# Designing a Minibinder for a Winged Helix-Turn-Helix Domain

The target was a winged helix-turn-helix domain-containing protein from Eubacteriales.

Target sequence: MEIFLDERVVRKNGENIDLACKEFELLKLLVSNKGLALTREIILERVWGFDYLGETRTVDMHIQKIRKKLDLFNEIKTIYKIGYRLEID

Starting binder sequence: QLEFEILFSQLSEEEKAMIESLDKRFARAAADDDLKKMKRIIKEIRKLEKSDDLSADIKIMFQYMIEDITEQFEAIKAELEAEAAADAQ

In silico complex, binder last:
């Protein structure tokens, strides 16, 4: 999986994968913090902003879309009661 | 790190595999917006949590999972219902 930050493009197996704006920002945050568990609250603040009034469960919904689009079910770990951690080599 | 990760590390390899399998199955069902499958998996974990045949440690893990995945299910369900209501108007 290749992530092109300046171009906001994700490529997997030679193909561009279309991510929604918040999906890309969430993936970027996970990659920048790979190996570290991030709380849903921190993810929400960093991707949606400090004054976002939506529920933290919007984080879960975006994670599910990223997992499906990029087939990252083994790499994006749910840390139950906390949030998410990206585990890649 | 939270108590969840410490407890997980203390599980047997068989117990870890059970947790990881259930987690992956729910994550796929949620990514597909498959409410029926999500509900079935939650019910399965609730039965396991109440089983007399399993260790106390894995049952605590199931409790953490149930809390988190039930909230995810309700959020996805509510989102889908809101979309259906908007389309009906």
């Amino acid at each position: 999986m290749e992530i092109f930050l300046d171009e906001r493009v994700v490529r997997k197996n030679g193909e561009n994968i279309d991510l929604a704006c918040k999906e890309f920002e969430l993936l970027k945050l996970l990659v920048s913090n790979k190996g570290l568990a991030l709380t849903r609250e921190i993810i929400l603040e960093r991707v949606w902003g400090f004054d976002y009034l939506g529920e933290t469960r919007t984080v879960d919904m975006h994670i599910q879309k990223i997992r499906k689009k990029l087939d990252l079910f083994n790499e994006i770990k749910t840390i139950y009661k906390i949030g998410y951690r990206l585990e890649i080599d | 790190q939270l108590e969840f990760e410490i407890l997980f590390s203390q599980l047997s390899e068989e117990e870890k595999a059970m947790i990881e399998s259930l987690d992956k199955r729910f994550a796929r069902a949620a990514a597909d917006d498959d409410l029926k499958k999500m509900k079935r998996i939650i019910k399965e974990i609730r039965k396991l949590e109440k089983s007399d045949d399993l260790s106390a440690d894995i049952k605590i893990m199931f409790q953490y999972m149930i809390e988190d995945i039930t909230e995810q299910f309700e959020a996805i369900k509510a989102e889908l219902e809101a979309e259906a209501a908007a389309d009906a108007q």

All structures and outcomes here were predicted computationally, and none was tested by experiment.

## Helices 2 and 4 of the binder

Step 1 changed the binder's lysine 24 to serine, arginine 28 to histidine, aspartate 33 to glycine and glutamate 67 to alanine. Expected affinity hardly moved, and the starting design remained the current lead. The swaps removed a hydrogen bond to target Asn74 and salt bridges to target Asp71 and Lys81, while His28 still rested against target Phe73. Those polar links appeared dispensable, perhaps because water competes for exposed groups.

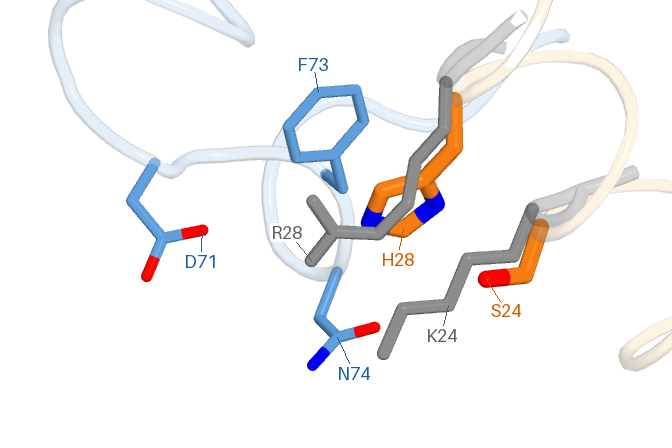
Arginine 28 to histidine and lysine 24 to serine near target Asp71, Phe73 and Asn74, with old side chains gray, new ones orange and target residues blue. These views use one predicted model apiece and draw its polar contacts as dashes; the text goes by what most predictions agree on, which may be fewer bonds.

Step 2 swapped alanine 27 to glycine, aspartate 32 to serine, tyrosine 64 to methionine and aspartate 68 to lysine. The set was expected to reduce affinity sharply and was discarded. No reliable binding arrangement emerged. Binder Asp68 had formed salt bridges with target Arg40 and Arg57, so a lysine there plausibly brought repulsion, although the other swaps could have contributed.

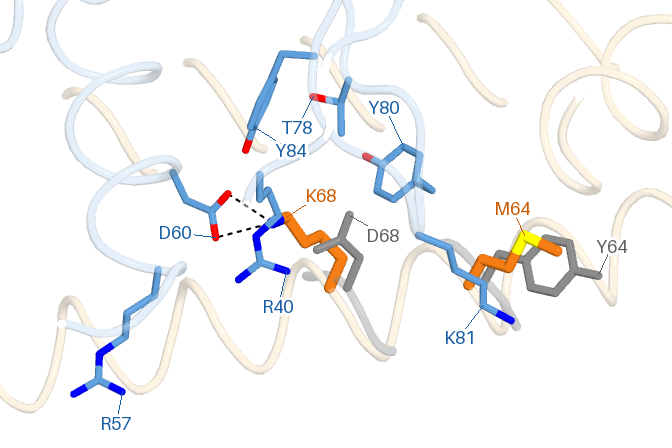
Aspartate 68 to lysine and tyrosine 64 to methionine near target Arg40, Arg57, Tyr80 and Lys81.

Step 3 combined leucine 2 to phenylalanine, alanine 30 to tyrosine, glutamate 67 to isoleucine and glutamate 79 to asparagine. Expected affinity was essentially unchanged, so the current lead stood. The new rings reached further, Phe2 to target Ala37 and Thr39, and Tyr30 to target Asp60 and Met61. However, the salt bridge to target Lys81 and binder Gln72's hydrogen bond to target Gln64 disappeared, possibly offsetting any gain.

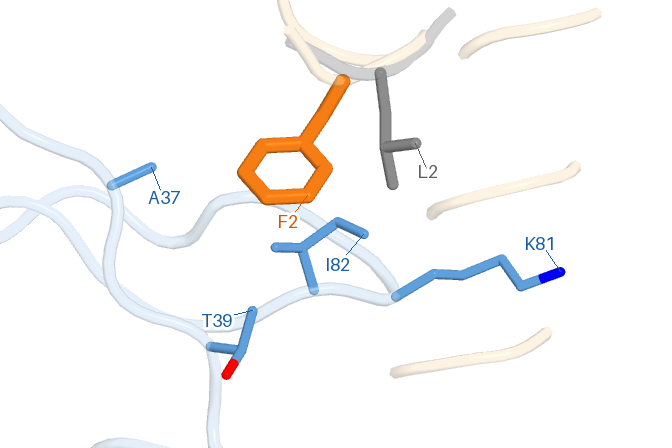
Leucine 2 to phenylalanine beside target Ala37, Thr39 and Ile82.

## The N-terminal segment and charged contacts

Step 4 changed glutamate 5 to proline, tyrosine 64 to phenylalanine, glutamate 67 to glutamine and glutamate 71 to lysine. These swaps were expected to reduce affinity and were dropped. Salt bridges to target Arg85, Lys81 and Arg57 vanished, including the one between unaltered binder Asp68 and Arg57. Since the Lys81 bridge had seemed dispensable, losing acidic partners for the arginines was the likelier cause.

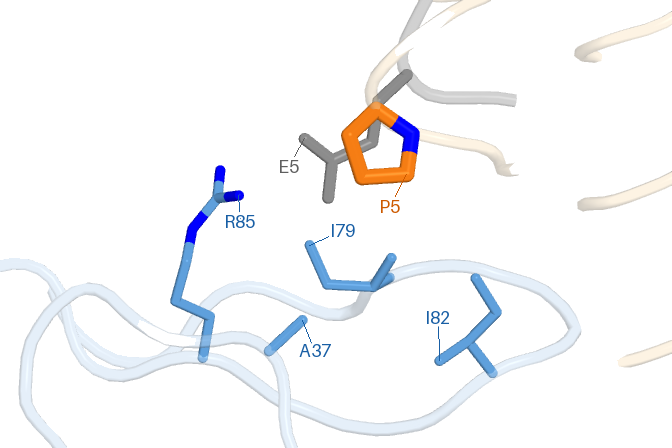
Glutamate 5 to proline near target Ile79, Ile82 and Arg85.

In step 5, phenylalanine 4 to isoleucine, lysine 24 to alanine, arginine 28 to valine and glutamate 67 to histidine were together expected to reduce affinity, and the current lead was retained. The polar losses resembled those tolerated in step 1. Ile4 still touched target Tyr80, but binder Ile69 no longer did, suggesting that packing around this ring had loosened.

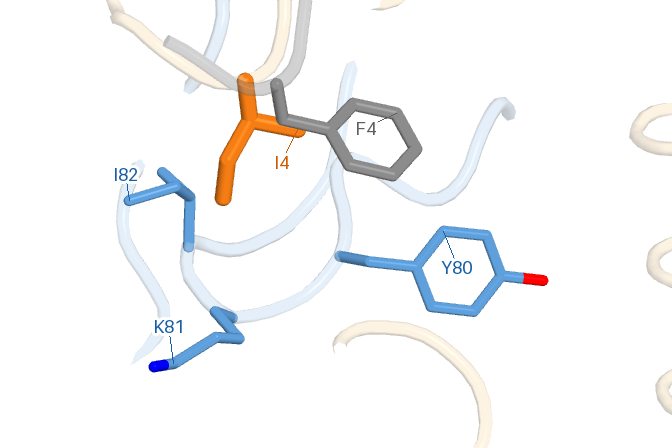
Phenylalanine 4 to isoleucine beside target Tyr80, Lys81 and Ile82.

Step 6 made a single swap, glutamate 5 to aspartate. It was expected to enhance affinity, and this design became the current lead. Asp5 kept the salt bridge to target Arg85 while giving up contact with target Ile79. A shorter acid has less flexibility to lose on binding, which may explain the benefit, though the contacts alone did not.

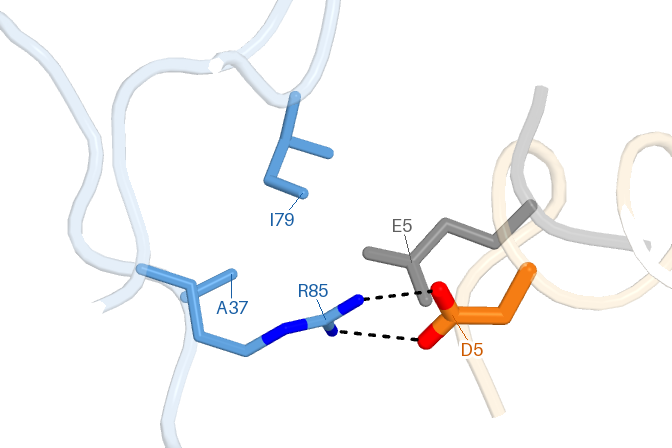
Glutamate 5 to aspartate near target Ile79 and Arg85.

Aspartate 32 to asparagine, in step 7, left expected affinity about level and was not adopted. A hydrogen bond replaced the salt bridge to target Lys68, and binder Lys24 slipped off target Phe73. A neutral polar partner apparently served this lysine about as well as an acid.

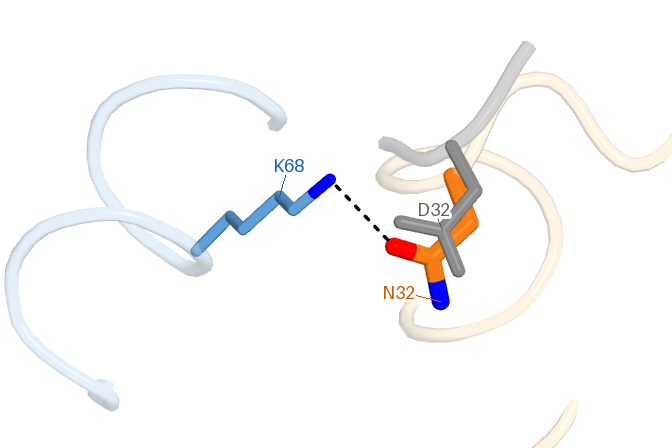
Aspartate 32 to asparagine beside target Lys68.

Step 8 paired aspartate 68 to proline with glutamate 71 to methionine. A large reduction in affinity was expected, and both were rejected. The salt bridges to target Arg40 and Arg57 were lost, along with a hydrogen bond to the target's Lys81 backbone. Further along helix 4, binder Gln72 and Glu79 also lost their contacts. Proline lacks the backbone hydrogen a helix needs, so distortion may have compounded the loss of charge.

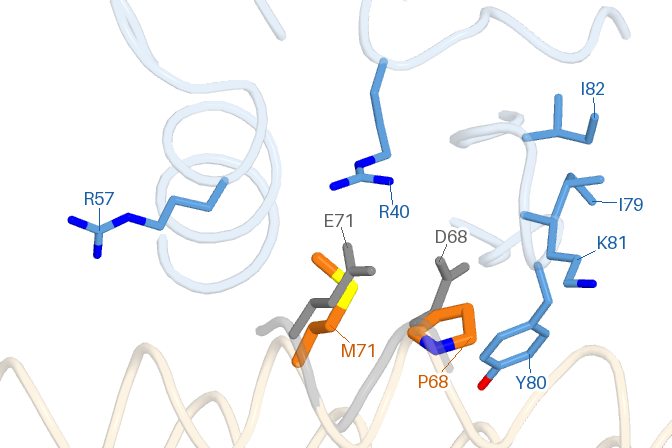
Aspartate 68 to proline and glutamate 71 to methionine near target Arg40, Arg57, Tyr80 and Lys81.

## Around the target's Phe73 and Tyr80

Step 9 swapped leucine 2 to arginine and alanine 27 to lysine. The pair was expected to reduce affinity and went no further. Arg2 gave up leucine's contact with target Ile82. Lys27 gained a hydrogen bond to the target's Phe73 backbone but placed positive charge beside target Arg67, and binder Lys24 lost its contacts. Either the repulsion or the missing packing could have been responsible.

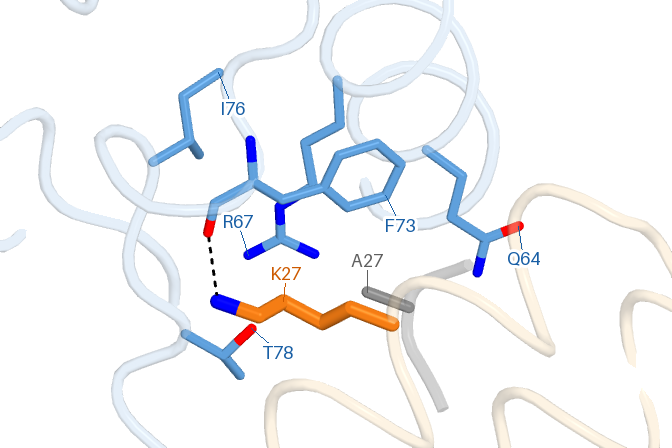
Alanine 27 to lysine among target Gln64, Arg67 and Phe73.

Step 10 introduced phenylalanine 4 to arginine, alanine 27 to leucine, isoleucine 69 to proline and alanine 75 to aspartate. Expected affinity fell steeply, leaving the current lead in place. The complex could not be modelled with confidence. Binder Phe4 and Ile69 had both lain against target Tyr80, so a charge and a helix-breaking proline there were plausible culprits, though neither was isolated.

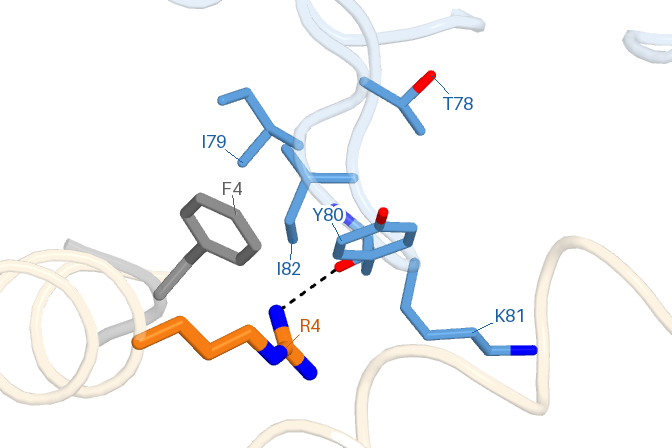
Phenylalanine 4 to arginine near target Ile79, Tyr80 and Lys81.

Step 11 changed glutamine 1 to serine, phenylalanine 4 to tyrosine, aspartate 23 to serine and arginine 28 to tyrosine. No appreciable shift in affinity was expected, and none was kept. Tyr4 preserved the packing against target Ile79 and Tyr80, and Ser23 preserved the hydrogen bond to Tyr80. Ser1 reached target Ile82, while the salt bridges from binder Arg28 to target Asp71 and binder Asp68 to target Arg57 disappeared. Gains and losses may have balanced.

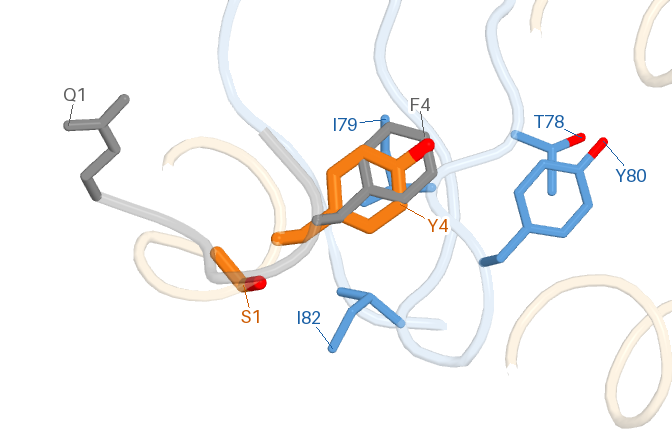
Phenylalanine 4 to tyrosine and glutamine 1 to serine near target Ile79, Tyr80 and Ile82.

In step 12, aspartate 23 to serine returned alongside glutamate 79 to histidine. Together they were expected to enhance affinity, and both entered the current lead. Ser23 still hydrogen-bonded to target Tyr80, and His79 lay against target Met61 as glutamate had. A ring might suit methionine better than an acid does, but the contacts offered no clear explanation, and binder Gln72 even lost its hydrogen bond to target Gln64.

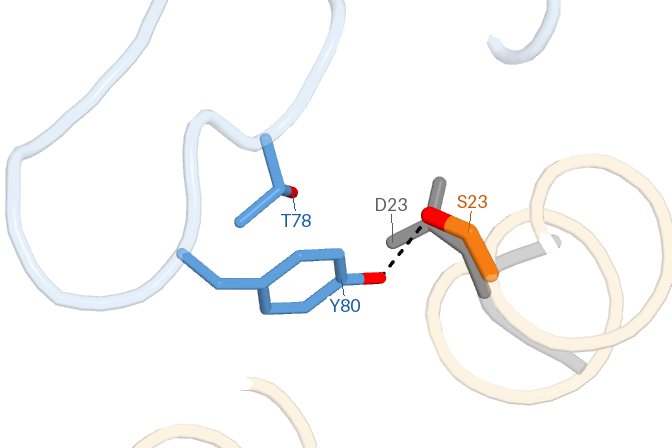
Aspartate 23 to serine beside target Thr78 and Tyr80.

## Along helix 2

Step 13 tried alanine 31 to tyrosine alone. It was expected to reduce affinity greatly and was set aside. Ala31 had nestled against target Gln64, Lys68 and Phe73, whereas Tyr31 touched Gln64 and Lys65. Binder residues 27, 28 and 30 also lost contacts as the pose shifted. The ring was probably too bulky for a site where the helix approached the target closely.

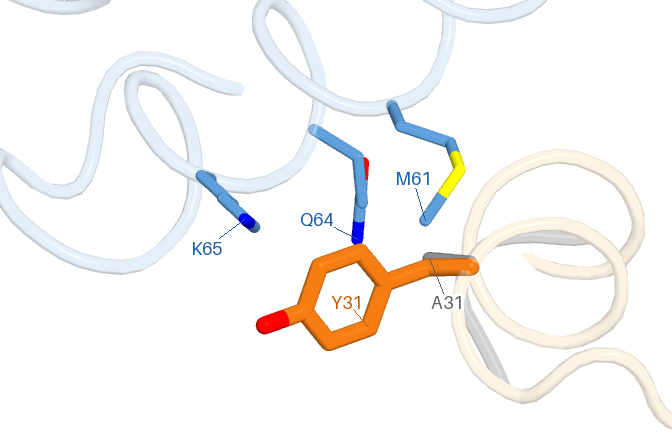
Alanine 31 to tyrosine near target Met61, Gln64 and Lys65, with the old binder laid onto the new pose.

Step 14 combined phenylalanine 4 to tyrosine, serine 23 to aspartate, alanine 27 to asparagine and isoleucine 76 to tyrosine. This set was expected to enhance affinity and became the current lead. Asn27 added hydrogen bonds to target Gln64 and Arg67 without lysine's positive charge. Tyr76 settled against target Met61, which isoleucine had only grazed, and binder Gln72 regained its hydrogen bond. Tyr4 and Asp23 kept their predecessors' contacts, so positions 27 and 76 were the likelier contributors, though neither was tested alone.

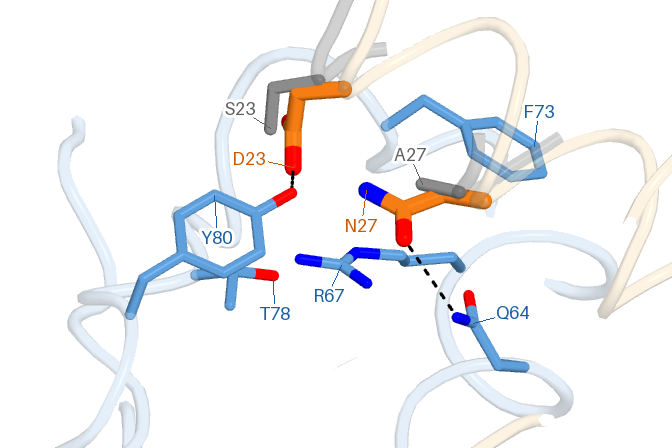
Alanine 27 to asparagine and serine 23 to aspartate near target Gln64, Arg67, Phe73 and Tyr80.

Step 15, glutamate 20 to aspartate, made little difference to expected affinity and was not carried forward. Neither acid held a steady contact with the target, so shortening this side chain presumably left the interface undisturbed.

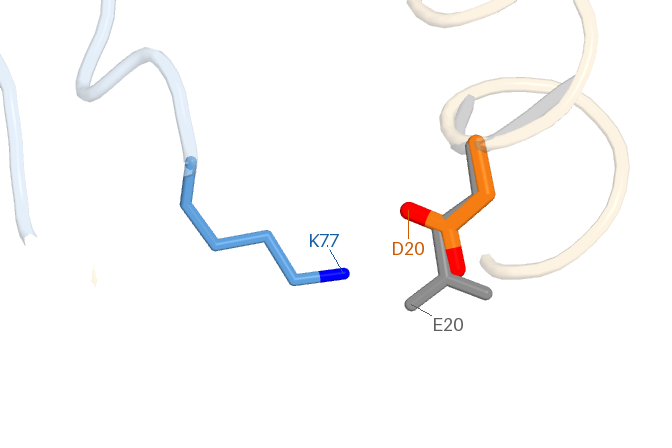
Glutamate 20 to aspartate, with target Lys77.

Step 16 swapped aspartate 23 to isoleucine. This was expected to reduce affinity severely, and the current lead was kept. Ile23 still touched target Tyr80 but could not hydrogen-bond to it, and binder Asp68 lost its bond to the target's Lys81 backbone. Because aspartate and serine had both been accommodated, position 23 seemed to need a small hydrogen-bonding side chain rather than a charge as such.

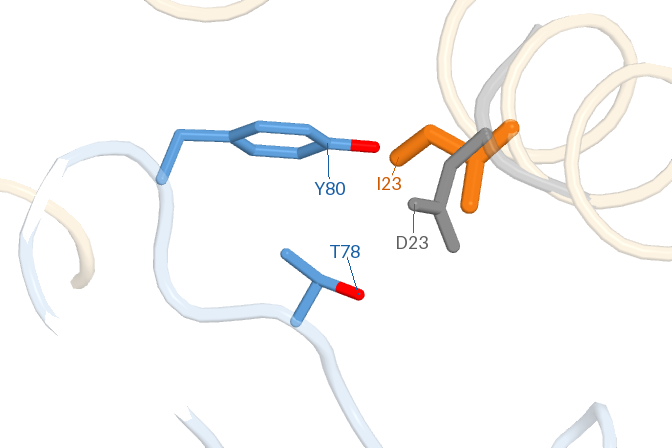
Aspartate 23 to isoleucine beside target Thr78 and Tyr80.

## The resulting interface

The best design came from step 14, with a confidently modelled interface and much higher expected affinity than the start. It carried the new residues Tyr4, Asp5, Asn27, Tyr76 and His79, while position 23 had returned to aspartate.

Final binder sequence: QLEYDILFSQLSEEEKAMIESLDKRFNRAAADDDLKKMKRIIKEIRKLEKSDDLSADIKIMFQYMIEDITEQFEAYKAHLEAEAAADAQ

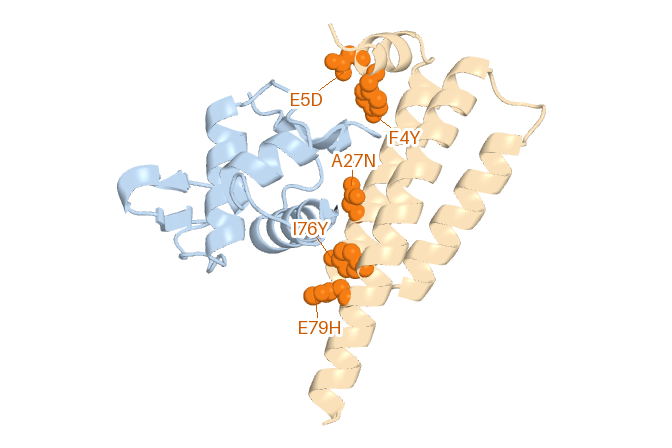
The whole final complex, with the target pale blue, the binder pale orange and side chains that differ from the start shown as orange spheres.

The predictions favored surrounding target Tyr80 with an aromatic residue at binder position 4, nonpolar residues at 65 and 69, and a small hydrogen-bonding partner at 23. They also favored acids facing the target's arginines: binder Asp5 for Arg85, Asp68 for Arg40 and Arg57, and Glu71 for Arg57. Near target Gln64 and Phe73, the preferred binder residues were alanine at 31 and a neutral amide at 27. Rings at binder positions 76 and 79 appeared to suit target Met61, although that evidence came from combined swaps.

The salt bridges to target Asp71, Lys68 and Lys81 appeared negotiable. The clearest things to avoid in the binder were a bulky ring at 31 and a branched nonpolar side chain at 23. Positive charges facing the target's arginines and prolines within helix 4 also accompanied lower expected affinity.